The target is a dinitrogenase iron-molybdenum cofactor biosynthesis domain-containing protein from Ignavibacteriota: MLNKKSKKIKSVKIISSGRIAIPAMGKTLDAFVSDSLGRAPFIIIYDVETQKFESCENPGFTLKDGSGLKVSEIILENKATILLTREIGTKAYSVLMKEHIDIHLLNSGGTVNSAIKKFLTDQQ

The starting design is a 64-residue minibinder: MTLEEALELVRENFPNVEYYYREGDDVVRAIYRDPDTGTRYAIVLWPDPDDPDDWKMRQFPLEN

Computed backbone of the complex, before any changes:
């Protein structure tokens, strides 16, 4: 049993730590995931290890342009390592990929909490 | 960003793409299959109406 478990880890991603950024329509995990990254009013930061979260207001919501670059700064400043989002601009994608953020495109809407739980379940 | 640059971004970041095609001048679709589940997805890119130098990207599951 121990030998199987210790040898199998190399072939499967295991998410036991890290901080997940999610664009959201509100300040809590019960909020809906935003349809947009750069125009989302809030960014939720969820800590996988502690299971605690915080929310950041996204000033990019009101920008004429450059909202994707501004939201990328917020994600990086809050030490996110994973981004779950329904939509992303290619400029933001390129910036975050260069900074080694794991970007995952969500197939559907739902709440922030449901997106986090599904992501963690699918990675195990 | 040009169409060719958008295609290169998809090629670099989604290595399991089966094929690409353009739907008019404004949409790029890349079709790939998740090797673990067998589910096919479309990665769809289109020009950002609010930023002429940028594209938007989403993913959609495909039914068989």
């Amino acid at each position: 049993m121990l030998n199987k478990k210790s040898k199998k880890i190399k072939s499967v991603k295991i998410i036991s730590s890290g901080r997940i950024a999610i664009p959201a329509m509100g300040k809590t995990l019960d909020a809906f995931v935003s349809d947009s990254l750069g125009r989302a009013p809030f960014i939720i930061i969820y800590d996988v290890e502690t299971q605690k979260f915080e929310s950041c207001e996204n000033p990019g919501f009101t920008l004429k342009d450059g909202s994707g670059l501004k939201v990328s700064e917020i994600i990086l400043e809050n030490k996110a390592t994973i981004l779950l989002t329904r939509e992303i601009g290619t400029k933001a994608y390129s910036v975050l990929m260069k900074e080694h953020i794991d970007i995952h495109l969500l197939n559907s809407g739902g709440t922030v909490n449901s997106a986090i739980k599904k992501f963690l379940t699918d990675q195990q | 960003m040009t169409l060719e640059e958008a295609l290169e971004l998809v090629r670099e970041n989604f290595p399991n793409v089966e094929y690409y095609y353009r739907e008019g001048d404004d949409v790029v679709r890349a079709i790939y299959r998740d090797p673990d589940t067998g589910t096919r997805y479309a990665i769809v890119l289109w020009p950002d109406p609010d930023d002429p130098d940028d594209w938007k990207m989403r993913q959609f599951p495909l039914e068989n």

The site comprises the target's loop from Arg86 to Gly89, the helix that follows with Thr90, Lys91 and Tyr93, and nearby Asp35, Leu105 and Asn107. The binder's fourth strand pairs with the backbone of target Ile88 and Thr90, while its first helix rests against the target helix. All structures and changes in binding described here come from computation, not measurement.

## Candidate 1: A6S

Ala6, in the binder's first helix, has no steady contact with the target. With serine there, predicted binding is stronger, and A6S is carried forward. Ser6 touches and hydrogen-bonds to target Thr90, so the likely benefit is a polar partner gained for little added bulk. Binder Met1 also reaches target Lys91, and binder Leu9 reaches Ser94, although some packing by binder residues 54 to 56 is lost.

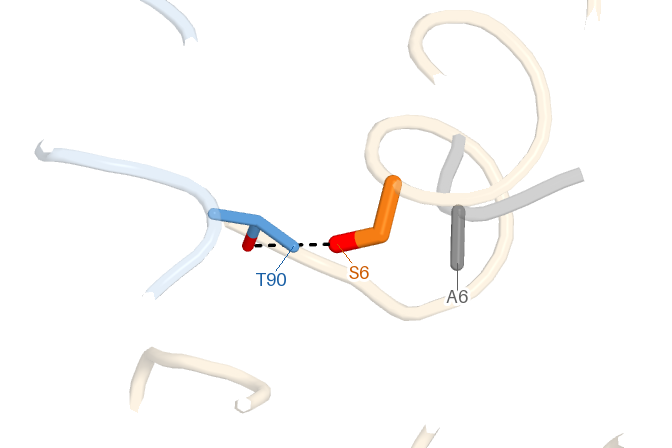
A6S beside target Thr90, with the old side chain gray, the new one orange and the target blue. In every panel, a dashed line is a polar contact in that particular model; the discussion ignores those that don't recur across predictions.

## Candidate 2: M57L

Met57, on the binder's fourth strand, pairs with the backbone of target Ile88 and lies against Ile88 and Tyr93. Leucine leaves predicted binding about the same, so methionine stays. Leu57 keeps these contacts and adds target Thr90, apparently to no net benefit.

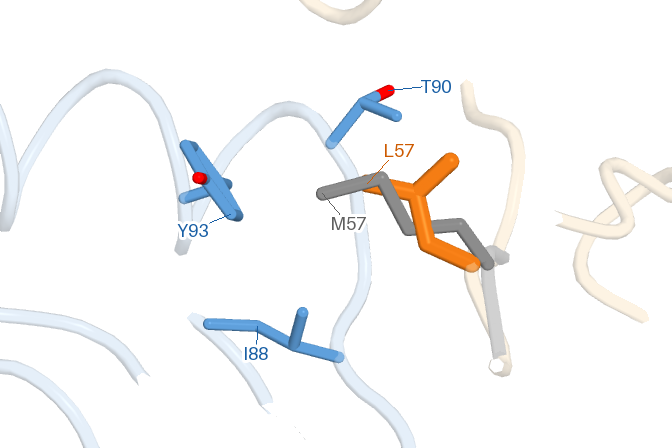
M57L with target Ile88, Thr90 and Tyr93.

## Candidate 3: K56Y/M57F

Binder Lys56 forms a salt bridge with target Glu87, and its strand neighbor Met57 contacts target Ile88 and Tyr93. The aromatic pair underperforms the best design so far in silico and is dropped. Tyr56 rests against Glu87 without the charge pairing, Phe57 adds target Thr90 and Leu105, and binder Asn13 loses target Met97. Adjacent rings may be too bulky here, but neither substitution is tested alone.

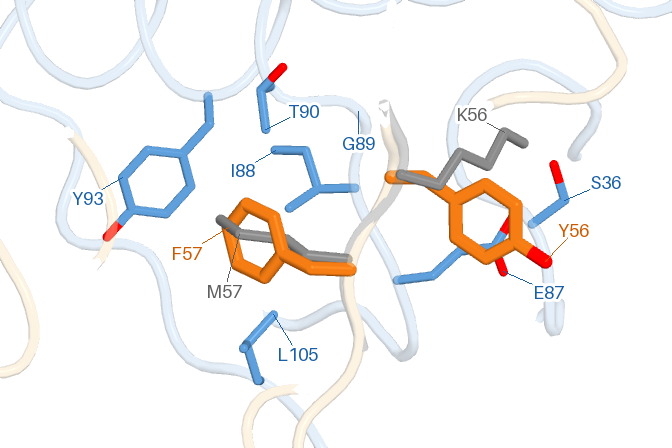
K56Y/M57F with target Glu87, Ile88, Thr90, Tyr93 and Leu105.

## Candidate 4: W55Y/K56L

On the same binder strand, Trp55 hydrogen-bonds through its backbone to target Thr90, and Lys56 pairs with target Glu87. The calculation favors this candidate, which becomes the best design so far. Tyr55 retains only the backbone-to-backbone bond to Thr90, Leu56 lies against Glu87, and binder Phe14 now meets target Tyr93 and Leu105. Better hydrophobic packing may outweigh the lost salt bridge, though the credit cannot be divided between the substitutions.

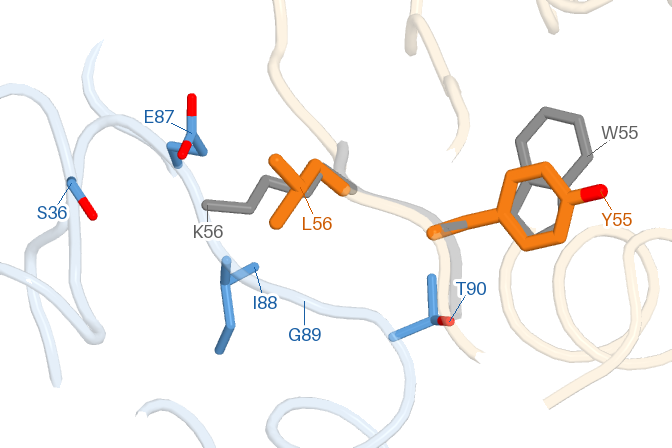
W55Y/K56L with target Glu87, Ile88, Gly89 and Thr90.

## Candidate 5: M57L/N64Q

Binder Met57 now sits against target Thr90 and Tyr93 while bonding to the Ile88 backbone; the binder's terminal Asn64 has no steady partner. The pair is predicted to impair binding and is not kept. Leu57 adds packing with Ile88 and Gln64 stays free, but binder Phe14 loses target Leu105 and binder Trp46 loses Glu87. Those losses may reflect a less favorable seating of the binder.

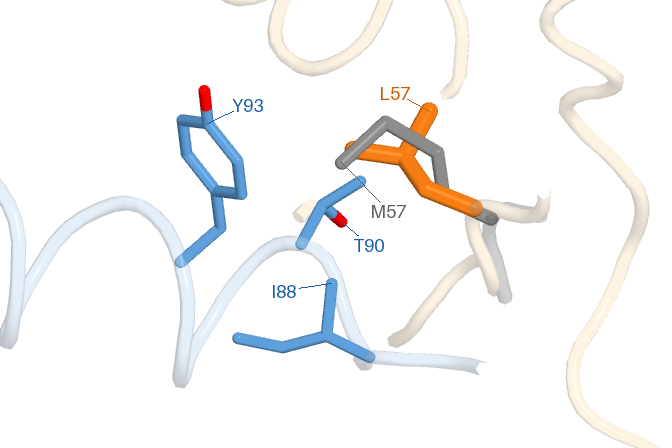
M57L beside target Ile88, Thr90 and Tyr93.

## Candidate 6: A30V/F60Y

Neither Ala30, on the binder's second strand, nor Phe60, on its fourth, steadily touches the target. This candidate outperforms the best design so far in silico, and both substitutions are carried forward. The new residues also lack steady target contacts, so the interface does not explain the gain. Valine generally suits strands and might steady the sheet, but Tyr60 could equally be responsible.

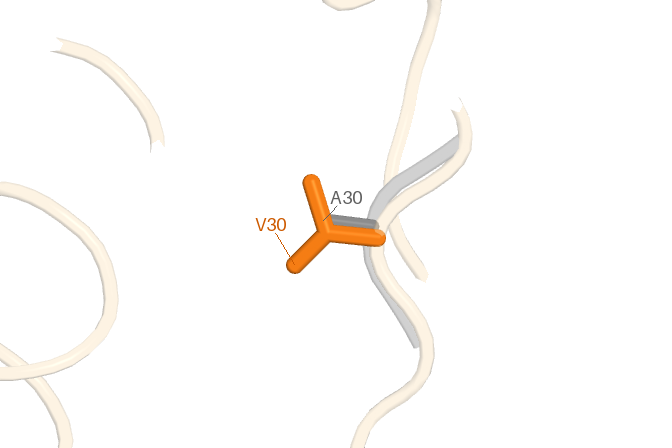
A30V, with no target residue close enough to be drawn.

## Candidate 7: E12R/M57L

Glu12, in the binder's first helix, has no lasting target contact, while Met57 leans on target Ile88 and Tyr93. Predicted binding is weaker, and neither substitution is kept. Arg12 finds no partner, Leu57 adds target Thr90, and binder Asp50 and Asp54 gain packing with target Arg39 and Gly89, respectively. These additions do not account for the decline.

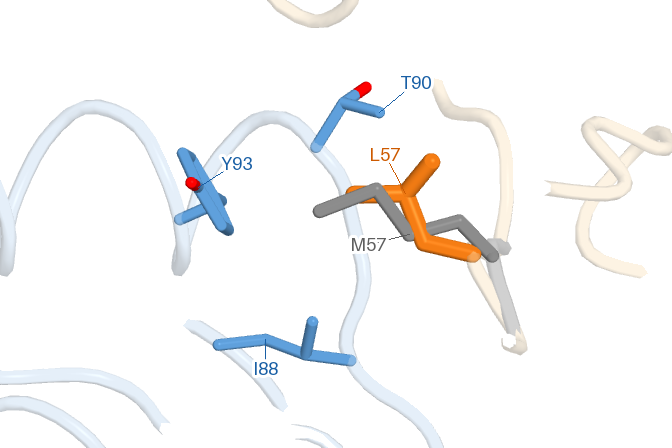
M57L near target Ile88, Thr90 and Tyr93.

## Candidate 8: Y19G/M57L

Tyr19, on the binder's first strand, does not engage the target, whereas Met57 meets target Ile88 and Tyr93. The calculation strongly disfavors the pair, which is discarded. The interface changes little: Leu57 adds target Thr90, and binder Asp54 reaches Gly89. A plausible cause lies within the binder, since replacing a large aromatic residue with flexible glycine tends to destabilize a sheet.

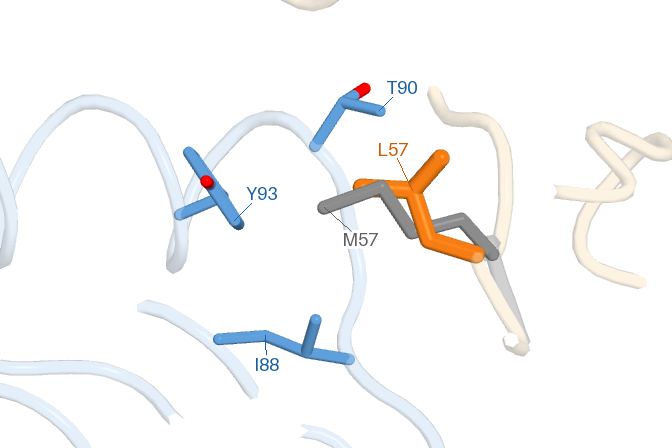
M57L and target residues Ile88, Thr90 and Tyr93.

## Candidate 9: R29E/M57L

This candidate reverses the charge of Arg29, a binder second-strand residue without steady target contact, and replaces Met57 beside target Ile88 and Tyr93. Predicted binding is much weaker, so both are set aside. Glu29 gains no partner, and Leu57 touches target Thr90 but not Tyr93. Binder Trp46 loses target Glu87, and binder Gln59 loses its hydrogen bond to Asn107. The reversal may disturb the sheet that presents these residues.

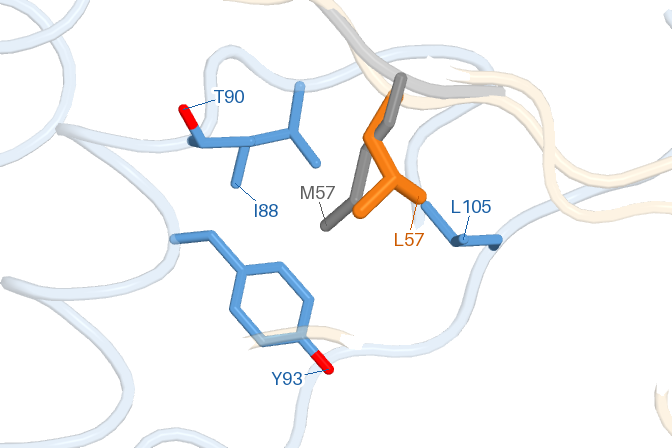
M57L with target Ile88, Thr90, Tyr93 and Leu105.

## Candidate 10: E23L/M57L

Glu23, on the binder's first strand, has no steady target partner; Met57 rests on target Ile88 and Tyr93. The combination underperforms in silico and is dropped. Leu23 stays out of the interface, while Leu57 again trades target Tyr93 for Thr90. Losing the aromatic contact may matter, as may removing the charge at binder position 23.

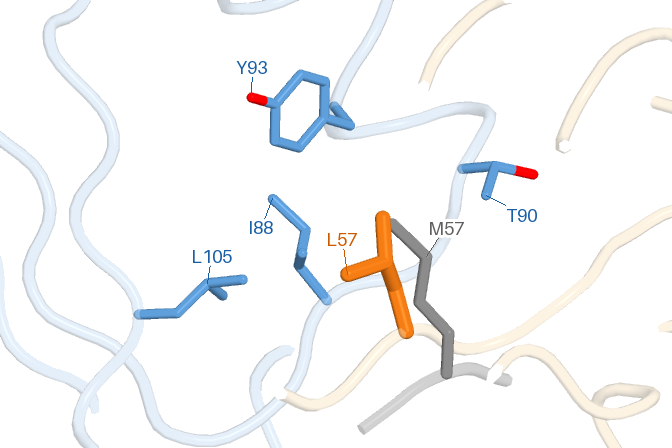
M57L among target Ile88, Thr90, Tyr93 and Leu105.

## Candidate 11: M57L

Binder Met57, in contact with target Ile88 and Tyr93, is replaced alone, now in a design carrying W55Y/K56L and A30V/F60Y. The substitution is predicted to impair binding, and methionine stays. Leu57 keeps its partners and adds target Thr90, so lost contacts at this position are not the cause. Branched leucine may fit this background less comfortably than flexible methionine, although the two were comparable in candidate 2. M57L could therefore explain part of the declines in candidates 7 to 10.

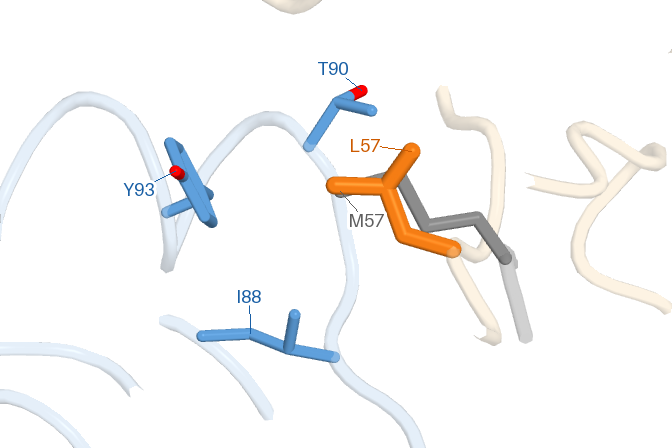
M57L against target Ile88, Thr90 and Tyr93.

## Candidate 12: G24A/M57L

Gly24 lies in a binder loop with no steady target contact, and Met57 adjoins target Ile88 and Tyr93. The pair is disfavored by the calculation and not adopted. Ala24 gains no contact, Leu57 adds target Thr90, and binder Trp46 loses Glu87. Since M57L alone also underperforms, this says little about alanine.

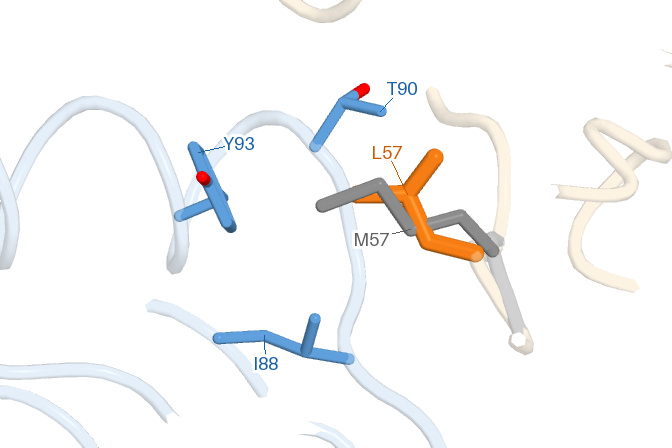
M57L alongside target Ile88, Thr90 and Tyr93.

## Candidate 13: M57G

Glycine removes the binder side chain that lies against target Ile88 and Tyr93. Predicted binding is weaker, and Met57 is retained. Gly57 preserves the backbone hydrogen bond to Ile88 but none of the packing, which suggests that the side chain contributes beyond strand pairing.

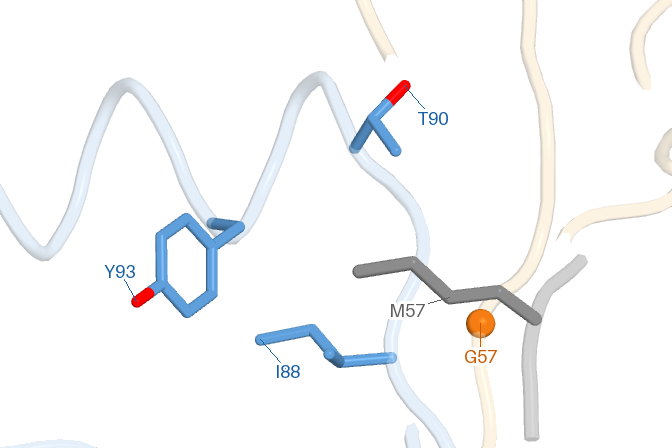
M57G with target Ile88, Thr90 and Tyr93.

## Candidate 14: L56F/M57L

Binder Leu56 touches target Glu87, and Met57 touches target Ile88 and Tyr93. In silico, the candidate underperforms the best design so far, which stays unchanged. Phe56 extends to target Gly89 and Leu57 to Thr90, but binder Met1 loses Lys91 and binder Leu9 loses Thr90. Added bulk on the strand may displace the binder's helix, though M57L could explain the outcome by itself.

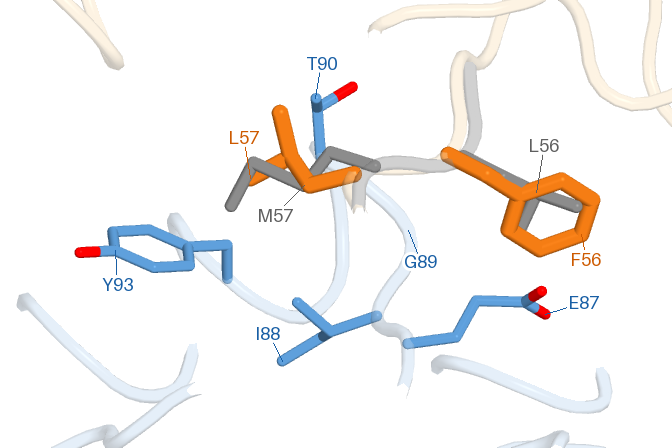
L56F/M57L with target Glu87, Ile88, Gly89, Thr90 and Tyr93.

## Candidate 15: Q59P

Gln59, on the binder's fourth strand, lies against target Leu105 and hydrogen-bonds to its backbone and to Asn107. Proline is predicted to impair binding severely and is rejected. Pro59 touches both target residues but bonds to neither, and binder Trp46 loses target Glu87. The missing hydrogen bonds and proline's poor fit in a strand probably both contribute.

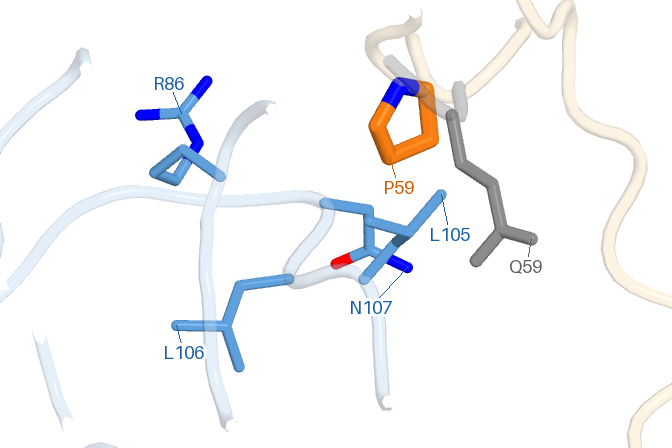
Q59P with target Arg86, Leu105, Leu106 and Asn107.

## Candidate 16: D51Y/Y55N

Asp51, in a binder loop, forms a salt bridge with target Lys91, and binder Tyr55 pairs with the backbone of Thr90. Predicted binding is essentially unchanged, so neither substitution is kept. Tyr51 gives up the salt bridge, hydrogen-bonds to target Arg39, Ser67 and the Leu63 backbone, and rests against Arg39, Lys64 and Asp65. Binder Asn55 preserves the backbone pairing. Gains and losses may simply cancel.

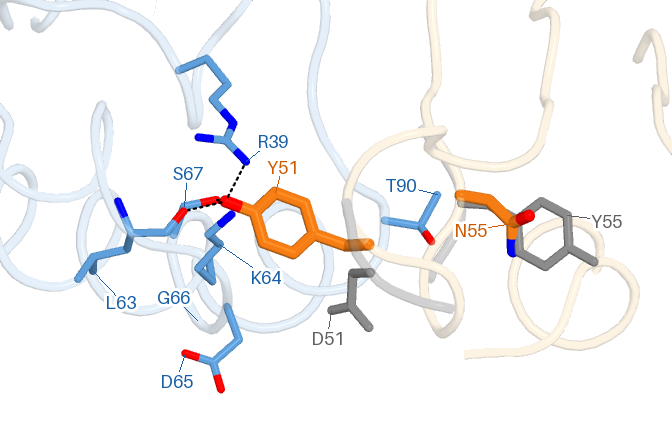
D51Y/Y55N with target Arg39, Leu63, Lys64, Asp65, Ser67 and Thr90.

## Candidate 17: L9I/D54N

Leu9, in the binder's first helix, contacts target Thr90, Tyr93 and Ser94. Binder loop residue Asp54 touches target Lys91 and hydrogen-bonds to the Thr90 side chain and the backbone of both residues. The calculation shows no clear preference, and the best design so far stands. Ile9 keeps only Tyr93, while Asn54 reproduces the aspartate's contacts, suggesting that hydrogen bonding matters more than charge at position 54.

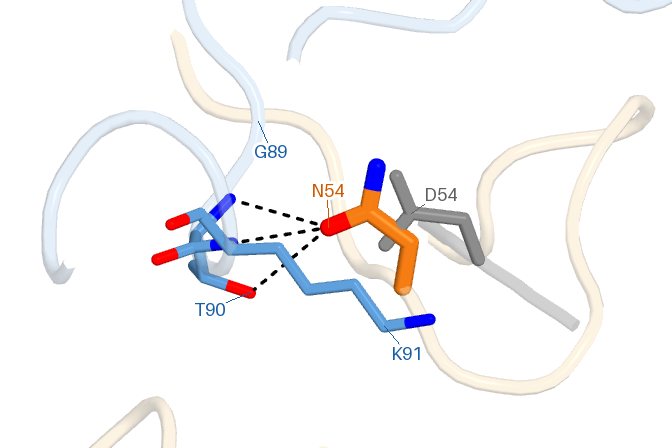
D54N with target Gly89, Thr90 and Lys91.

## Candidate 18: D54S/R58G

Binder Asp54 bonds to target Thr90 and Lys91. Arg58, on the binder's fourth strand, forms a salt bridge with target Glu87 and bonds to the Asp35 backbone, despite lying near the target's like-charged Arg86. Predicted binding is far weaker, and the pair is discarded. Ser54 keeps the bond to the Thr90 side chain but loses those to the target backbone, while Gly58 only grazes the target. Binder Leu56 also loses Glu87, and binder Gln59 loses Asn107. The polar anchoring of the strand appears to erode, but neither substitution can be blamed alone.

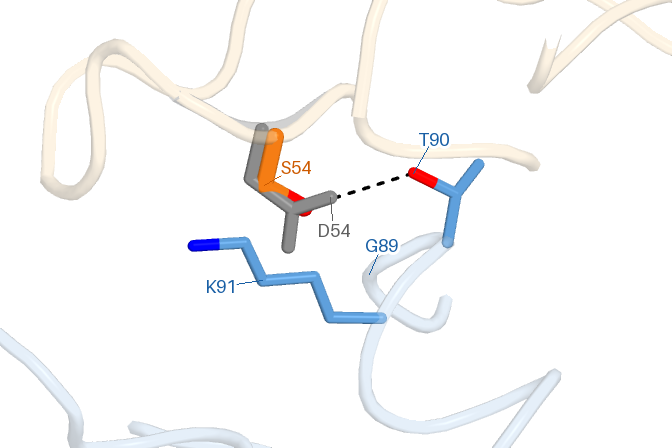
D54S with target Gly89, Thr90 and Lys91.

## The resulting design

The best design overall is candidate 6, carrying A6S/A30V/W55Y/K56L/F60Y: MTLEESLELVRENFPNVEYYYREGDDVVRVIYRDPDTGTRYAIVLWPDPDDPDDYLMRQYPLEN

Its predicted binding is much stronger than that of the starting design, and its interface is modelled with confidence.

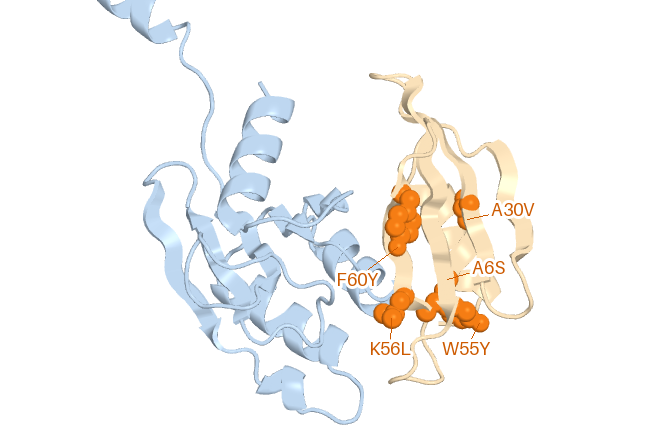
The final complex, with the target pale blue, the binder pale orange and side chains that differ from the start as orange spheres.

## What the target asks of a binder

The predictions favor a strand whose positions 55 and 57 pair with the backbone of target Thr90 and Ile88. At binder position 57 they favor methionine against target Ile88 and Tyr93; no candidate with leucine, phenylalanine or glycine there improves on it, even with added contacts. Binder Tyr55 and Leu56 are favored as a pair, as are Val30 and Tyr60 outside the interface.

Around this core, the favored design places hydrophobic Leu9 and Phe14 against target Tyr93 and a small hydroxyl, Ser6, beside target Thr90. It keeps an aspartate at binder position 54 (asparagine appears tolerated) to bond to the start of the target helix, an arginine at 58 for target Glu87 and Asp35, and a glutamine at 59 for target Leu105 and Asn107.

The predictions argue most strongly against proline at binder position 59 and against the combinations containing Y19G, R29E or D54S/R58G. Glycine in the binder's strands is disfavored wherever it is tried, and sheet positions deserve care even when they do not touch the target.